Scientist: The target is 2-oxo-4-hydroxy-4-carboxy-5-ureidoimidazoline decarboxylase from Evansella: MQEINEMNKNEFTACIGGVFEHSSAIAEAAWQHRPFQSLHELDNRLITAMYQSEPSTKLALLRAHPDLGTRMEISTASMQEQKNAGLTNLTEEEYHRFSLLNKSYTEKFGFPFIMAVKGQDKITILKKIESRLSNSSDVEMATGLKEVSKIVRFRLEALIDSSQRNGHRMHVERNN

The starting minibinder is: SEEEELEAEEDRLFAELYRAYERLPREERKDYVRRFLRERGGLSDEEIDEIMELFDEDEGAFFEELDEAIERMVRARR

Structure prediction before any mutation:
Amino acid sequence: MQEINEMNKNEFTACIGGVFEHSSAIAEAAWQHRPFQSLHELDNRLITAMYQSEPSTKLALLRAHPDLGTRMEISTASMQEQKNAGLTNLTEEEYHRFSLLNKSYTEKFGFPFIMAVKGQDKITILKKIESRLSNSSDVEMATGLKEVSKIVRFRLEALIDSSQRNGHRMHVERNN
Amino acid sequence: SEEEELEAEEDRLFAELYRAYERLPREERKDYVRRFLRERGGLSDEEIDEIMELFDEDEGAFFEELDEAIERMVRARR
């Protein structure tokens, strides 16, 4: 925690704010609550910053997330998460199924399907896309924000664990 | 599976709460959430009070506890 509490706003936004997919500026509100006494407090301040952001910022945050099962270039954090869920080695049939469902979801709701995939597999993820396609837009907006909060928590944990494991000073990941 | 159905119900219940919550003025949100939790059962008044204490001080912590509370509520109905 000491390393994080010593960061200025620009360092914090670049390093810690990267837990928000392409939306690191959201973290600026959390930085103002330093010093943080625990990882759990930092996590909660980041989630507070998200929920207190403007509706347009929330929507932009949702829209910034990549499709699950995509073959397009995506952030390092997103790529690692998808790899761990088995989404980087899809068969052609699986890839087309994901592509079809993602397209349907985005056409209906105006943002991509968002799910924290840690501990999940591709079969479970596909079932979730199918079932959530039946929901209303208001339900999916709320569910998407809840899933982003889970992603943020996992990414913050991974960031801290990676720094401690490597014995290196925490730093901004490339283009996250 | 039964676990998938429980998780889907938890997500729908959270979304129902949040949909109304977001549209309410901040000063009405606390009372709304308290009523929402009380009406559906599965939580004691003390558990609800503990969750609502977080509302004013740490909204991120409040939402974390709310999510866990909804999980308990859904599973208690079983």

Colleague: Every structure and binding change here is a computed prediction, not a measurement.

Scientist: Would the binder bind better or worse after E59D+D67E?

Colleague: Better, by prediction, so this mutant becomes the parent sequence. Both positions are in binder helix 4. Glu59 rests on target Thr48 and hydrogen-bonds to Gln52, whereas the shorter Asp59 only grazes target Arg45. Glu67 stays against target Lys146 but trades Asp67's salt bridge there for a hydrogen bond to target Tyr51. The extra reach may help, though neither substitution can be credited alone.

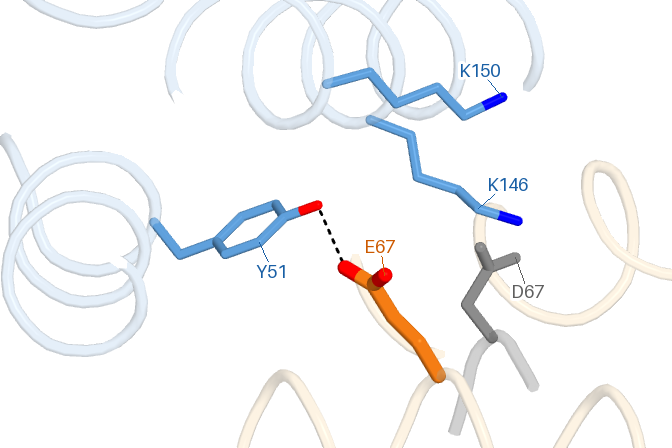
D67E beside target Tyr51, Lys146 and Lys150, with the old side chain gray, the new one orange and target residues blue. Only one of the repeated predictions is pictured each time, with dashes for its possible hydrogen bonds; the discussion ignores those that don't recur across predictions.

Scientist: Does E64N loosen the binder's hold on the target?

Colleague: Yes, the predicted hold is far weaker. Glu64, in helix 4, hydrogen-bonds to target His40 and Asn44. The shorter, neutral Asn64 bonds to target Asn44 and Arg153 instead, and binder Arg23 loses its salt bridge to target Asp138. Asparagine may be too short to reach His40.

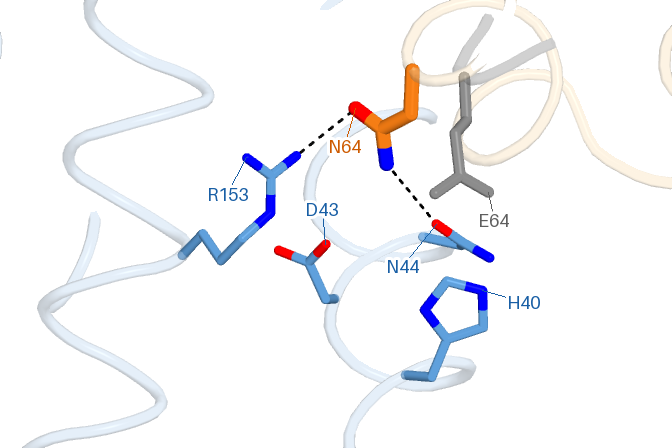
E64N among target His40, Asp43, Asn44 and Arg153.

Scientist: Say whether D58G+D59W raises binding.

Colleague: It doesn't; predicted binding falls sharply. In the parent sequence, loop residue Asp58 holds target Arg45 through a salt bridge and a backbone hydrogen bond, while Asp59 brushes it. The mutant cannot be placed reliably, so its contacts are unknown. Removing two acids near an arginine, loosening the loop and adding a bulky ring could each contribute.

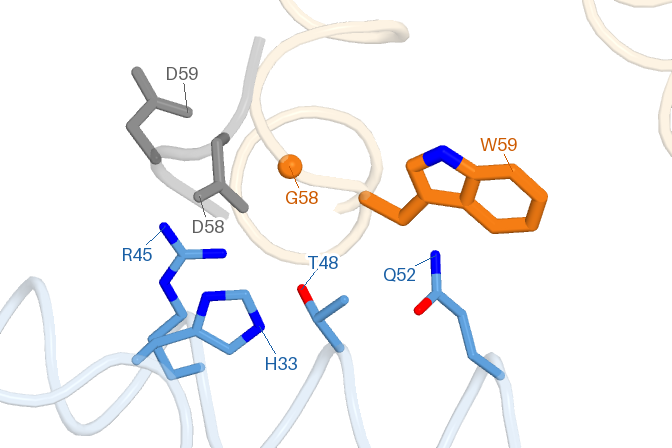
D58G+D59W laid onto the parent sequence's pose, near target His33, Arg45, Thr48 and Gln52.

Scientist: Should the D11H+R19Y mutant bind worse than the parent sequence?

Colleague: Yes, it is expected to bind worse. In helix 1, Asp11 and Arg19 form salt bridges with target Lys146 and Asp138, respectively. His11 instead hydrogen-bonds to Lys146 and lies against target Arg132 and Thr143, while Tyr19 bonds to the backbone of Asp138. Binder Arg23 also loses its bridge to Asp138. The new contacts probably fail to make up for the charge pairs, but the blame cannot be divided.

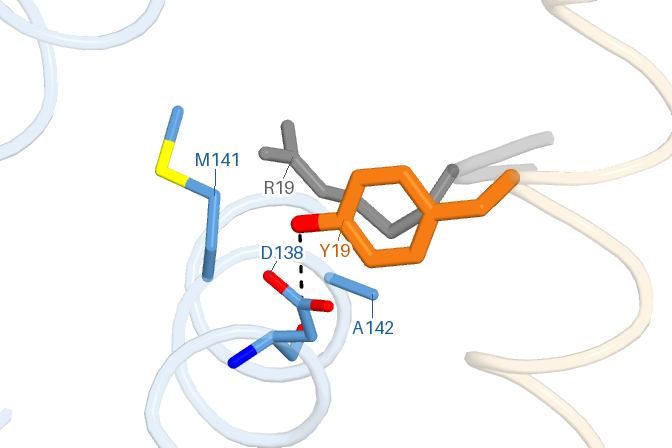
R19Y beside target Asp138, Met141 and Ala142.

Scientist: Would binding be better or worse after D58V?

Colleague: Worse, according to the prediction. Val58 keeps the loop's backbone hydrogen bond to target Arg45 but cannot form the aspartate's salt bridge. Binder Arg19 also leaves target Met141. A branched, greasy side chain seems a poorer neighbor for Arg45 than an acid.

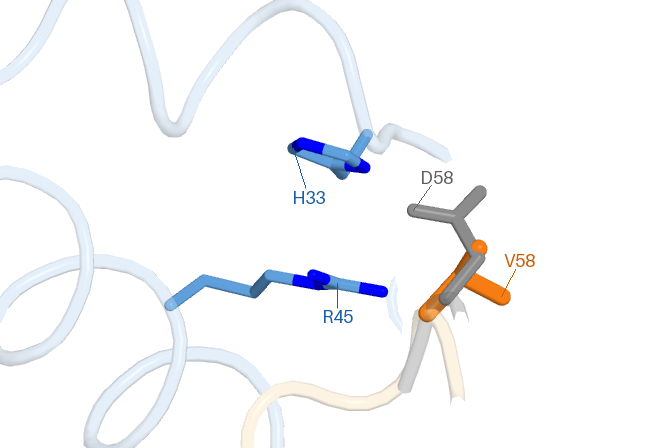
D58V near target His33 and Arg45.

Scientist: Does E64Y weaken the hold on the target?

Colleague: No, the modelled hold becomes firmer, and E64Y joins the parent sequence. Tyr64 lies against target His40, giving up the glutamate's hydrogen bonds to His40 and Asn44. Since asparagine fares badly here, reach and contact surface may matter more than charge. The gain comes even though binder Asp58 loses its salt bridge to target Arg45, so that bridge appears dispensable in this setting.

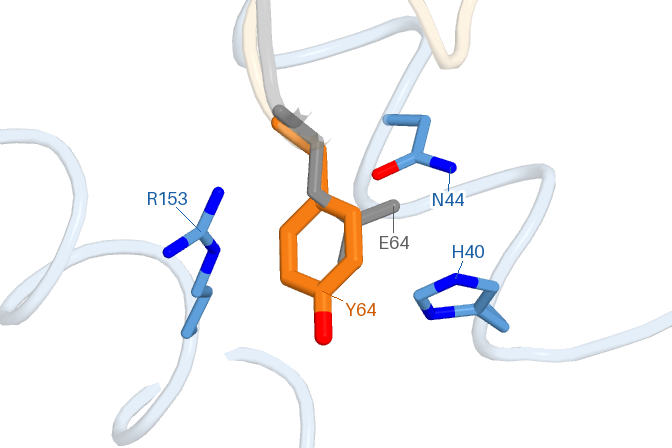
E64Y with target His40, Asn44 and Arg153.

Scientist: Tell me whether G60A raises binding.

Colleague: It doesn't; it lowers predicted binding greatly. Gly60, in helix 4, makes a backbone hydrogen bond to target Thr48, and with alanine no dependable bound arrangement emerges. The helix probably approaches the target too closely here to admit even a methyl group.

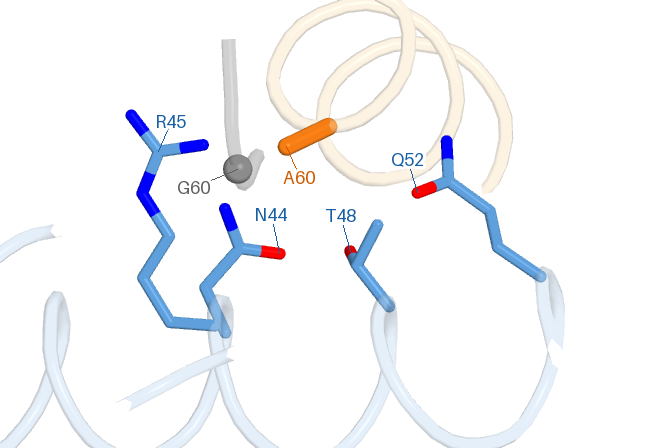
G60A near target Asn44, Arg45, Thr48 and Gln52.

Scientist: Should P25S bind worse than the parent sequence?

Colleague: Yes, it is predicted to be worse. Neither proline nor serine at this loop position makes lasting contact with the target. Elsewhere, binder Phe63 leaves target Gln52 and binder Tyr18 meets target Ala142. These shifts don't clearly explain the result, though proline's rigid ring may help hold the binder in shape.

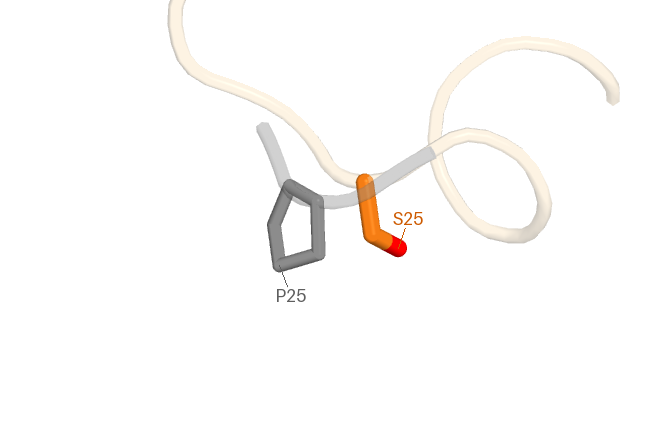
P25S, with no target residue close enough to draw.

Scientist: Would the binder do better or worse with E22Q?

Colleague: Worse, in computed binding. Glu22, in helix 1, forms a salt bridge with target Lys58, which Gln22 hardly reaches. The two side chains are nearly the same size, so the lost charge is a likely cause, although several other contacts also rearrange.

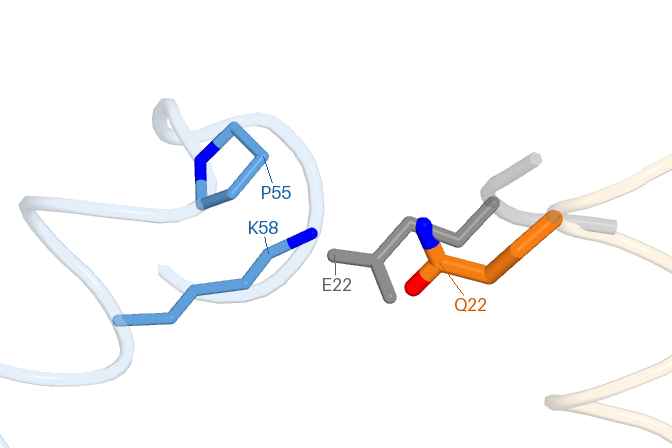
E22Q beside target Pro55 and Lys58.

Scientist: Does Y18F reduce the binder's grip?

Colleague: Yes, the predicted grip is much reduced. Tyr18, in helix 1, rests on target Tyr51 and hydrogen-bonds both to that residue's backbone and to target Lys58. Phe18 touches both residues but makes neither bond. Only a hydroxyl is removed, which suggests that this site wants a ring with a polar tip.

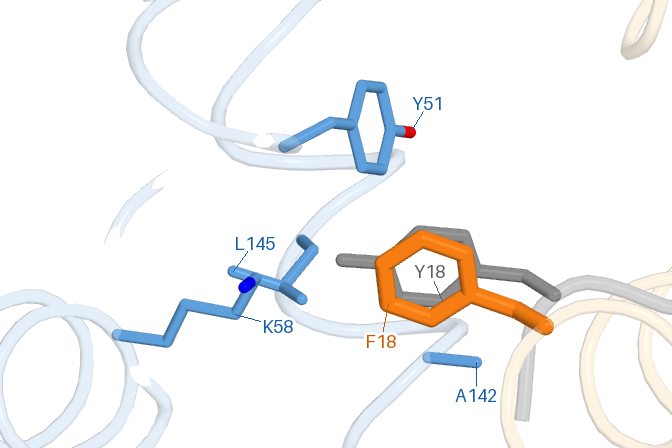
Y18F among target Tyr51, Lys58, Ala142 and Leu145.

Scientist: Say whether R29F strengthens binding.

Colleague: It does in the prediction, and R29F is carried into the parent sequence. Neither residue at this helix 2 position touches the target consistently, so the effect is presumably indirect. Binder Phe14 moves from target Tyr51 to Ala142, and binder Arg19 stops resting on target Asp138. Binder Tyr18 gains contact with target Ala142 and Leu145 while losing its bond to the Tyr51 backbone. Helix 1 may sit better on this nonpolar patch, though similar Tyr18 shifts accompany E22Q, so they are not a full explanation.

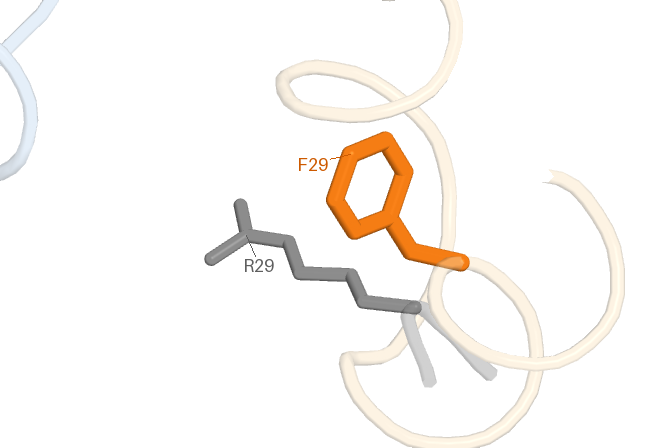
R29F, with no target residue near enough to be shown.

Scientist: Should E4D bind worse than the parent sequence?

Colleague: No, it is expected to bind about the same, and Glu4 stays. Near the beginning of helix 1, Glu4 only skims target Lys127, and the shorter Asp4 has no persistent contact. There seems to be little to lose.

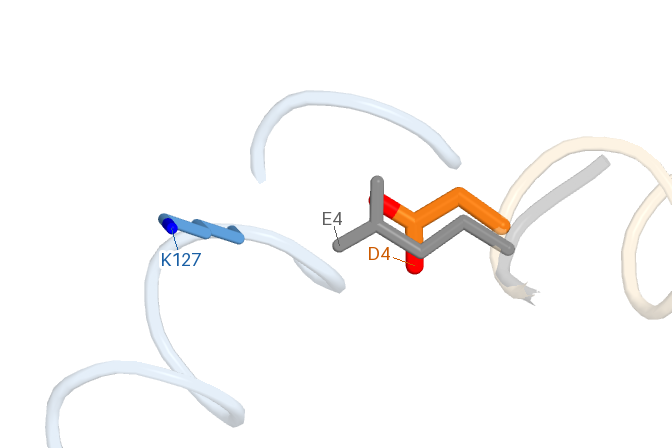
E4D near target Lys127.

Scientist: Would the binder bind better or worse after F63L?

Colleague: Far worse, as modelled. Phe63, in helix 4, lies against target Tyr51, and so does Leu63. However, binder Tyr21 loses contact with Tyr51, binder Asp58 shifts from target Arg45 toward Thr48, and binder Asp59 loses its backbone hydrogen bond to Thr48. The broad, flat ring may support the surrounding contacts in a way that leucine cannot.

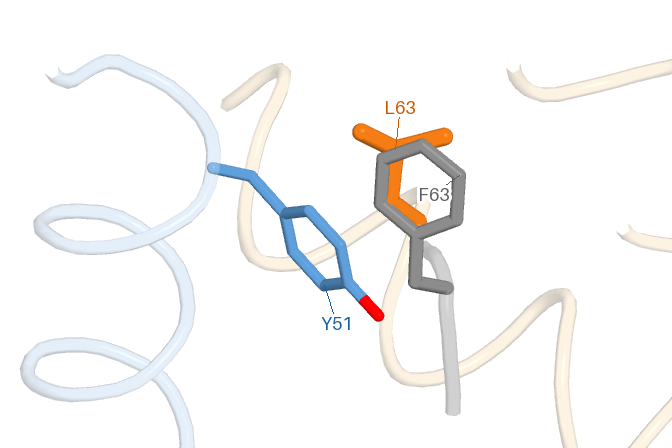
F63L beside target Tyr51.

Scientist: Does E4Y lessen the hold on the target?

Colleague: No, the predicted hold is essentially unaffected, and the parent sequence stands. Tyr4 settles against target Lys128 in place of the glutamate's faint contact with Lys127. An added contact at this edge apparently brings little.

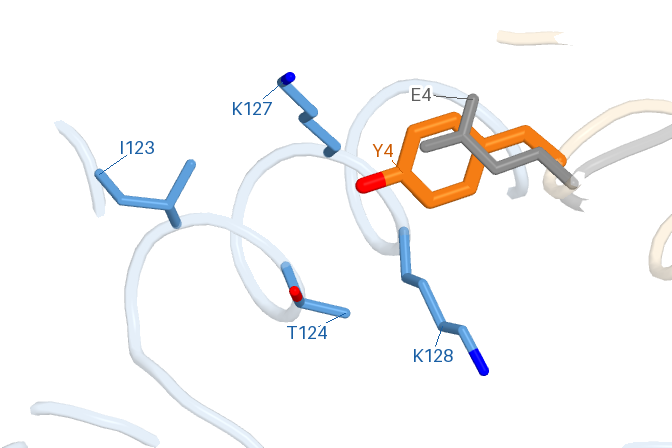
E4Y with target Ile123, Thr124, Lys127 and Lys128.

Scientist: Tell me whether A61L raises binding.

Colleague: It doesn't; computed binding is flat, so Ala61 stays. In helix 4, alanine sits against target Asn44, whereas leucine only brushes target His40 and Asn44. Binder Asp56 gains a backbone hydrogen bond to target Gln52, and binder Asp58 stops resting on target Arg45. The larger side chain seems to be tolerated without adding useful contact.

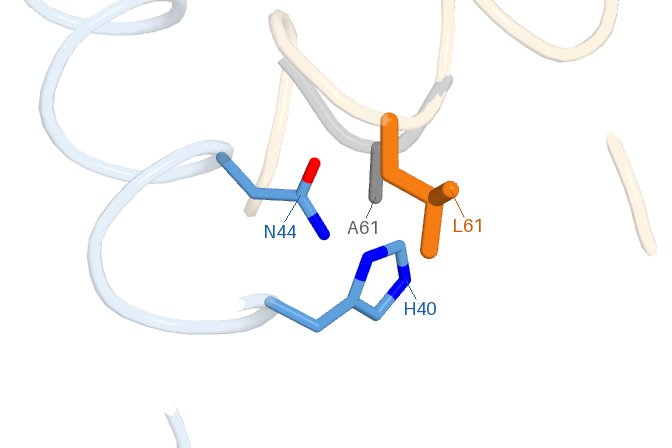
A61L near target His40 and Asn44.

Scientist: Which design is best overall?

Colleague: The one carrying R29F+E59D+E64Y+D67E. It is predicted to bind far better than the starting design, and its interface is modelled with confidence. Its sequence is: SEEEELEAEEDRLFAELYRAYERLPREEFKDYVRRFLRERGGLSDEEIDEIMELFDEDDGAFFYELEEAIERMVRARR

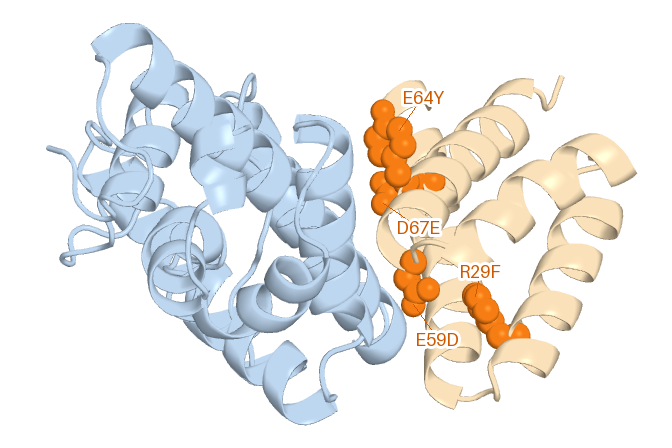
The whole final complex, with the target pale blue, the binder pale orange and the side chains of R29F+E59D+E64Y+D67E as orange spheres.

Scientist: What does this target want from a binder?

Colleague: The predictions favor an aromatic center on the target's helices. Binder Tyr18, Tyr21 and Phe63 gather around target Tyr51, while binder Phe14 and Tyr18 cover target Ala142. Position 18 wants tyrosine, whose hydroxyl can bond to target Lys58, and position 63 prefers phenylalanine to leucine.

Beside that center, they favor a close approach to target Thr48, with binder Asp58, Asp59 and Gly60 all hydrogen-bonding to it. Position 58 suits an acid near target Arg45, and position 60 suits glycine. Tyrosine does best of the residues tried at binder position 64, and it lies against target Arg153 in the final design. Binder Asp59 and Glu67 are supported only as a pair.

Along helix 1, complementary charge appears useful. Binder Glu7 and Asp11 pair with target Lys128 and Lys146, though neither is varied alone. Binder Glu22 outperforms glutamine, although its salt bridge is not among the final contacts. Away from the target, the predictions favor Pro25 and Phe29 in the binder, while positions 4 and 61 are indifferent to the substitutions tried.

They argue against neutralizing the binder's acids at 22 or 58, replacing Asp11 and Arg19 together, shortening position 64 to asparagine, adding a side chain at Gly60, and removing the hydroxyl of Tyr18 or the ring of Phe63.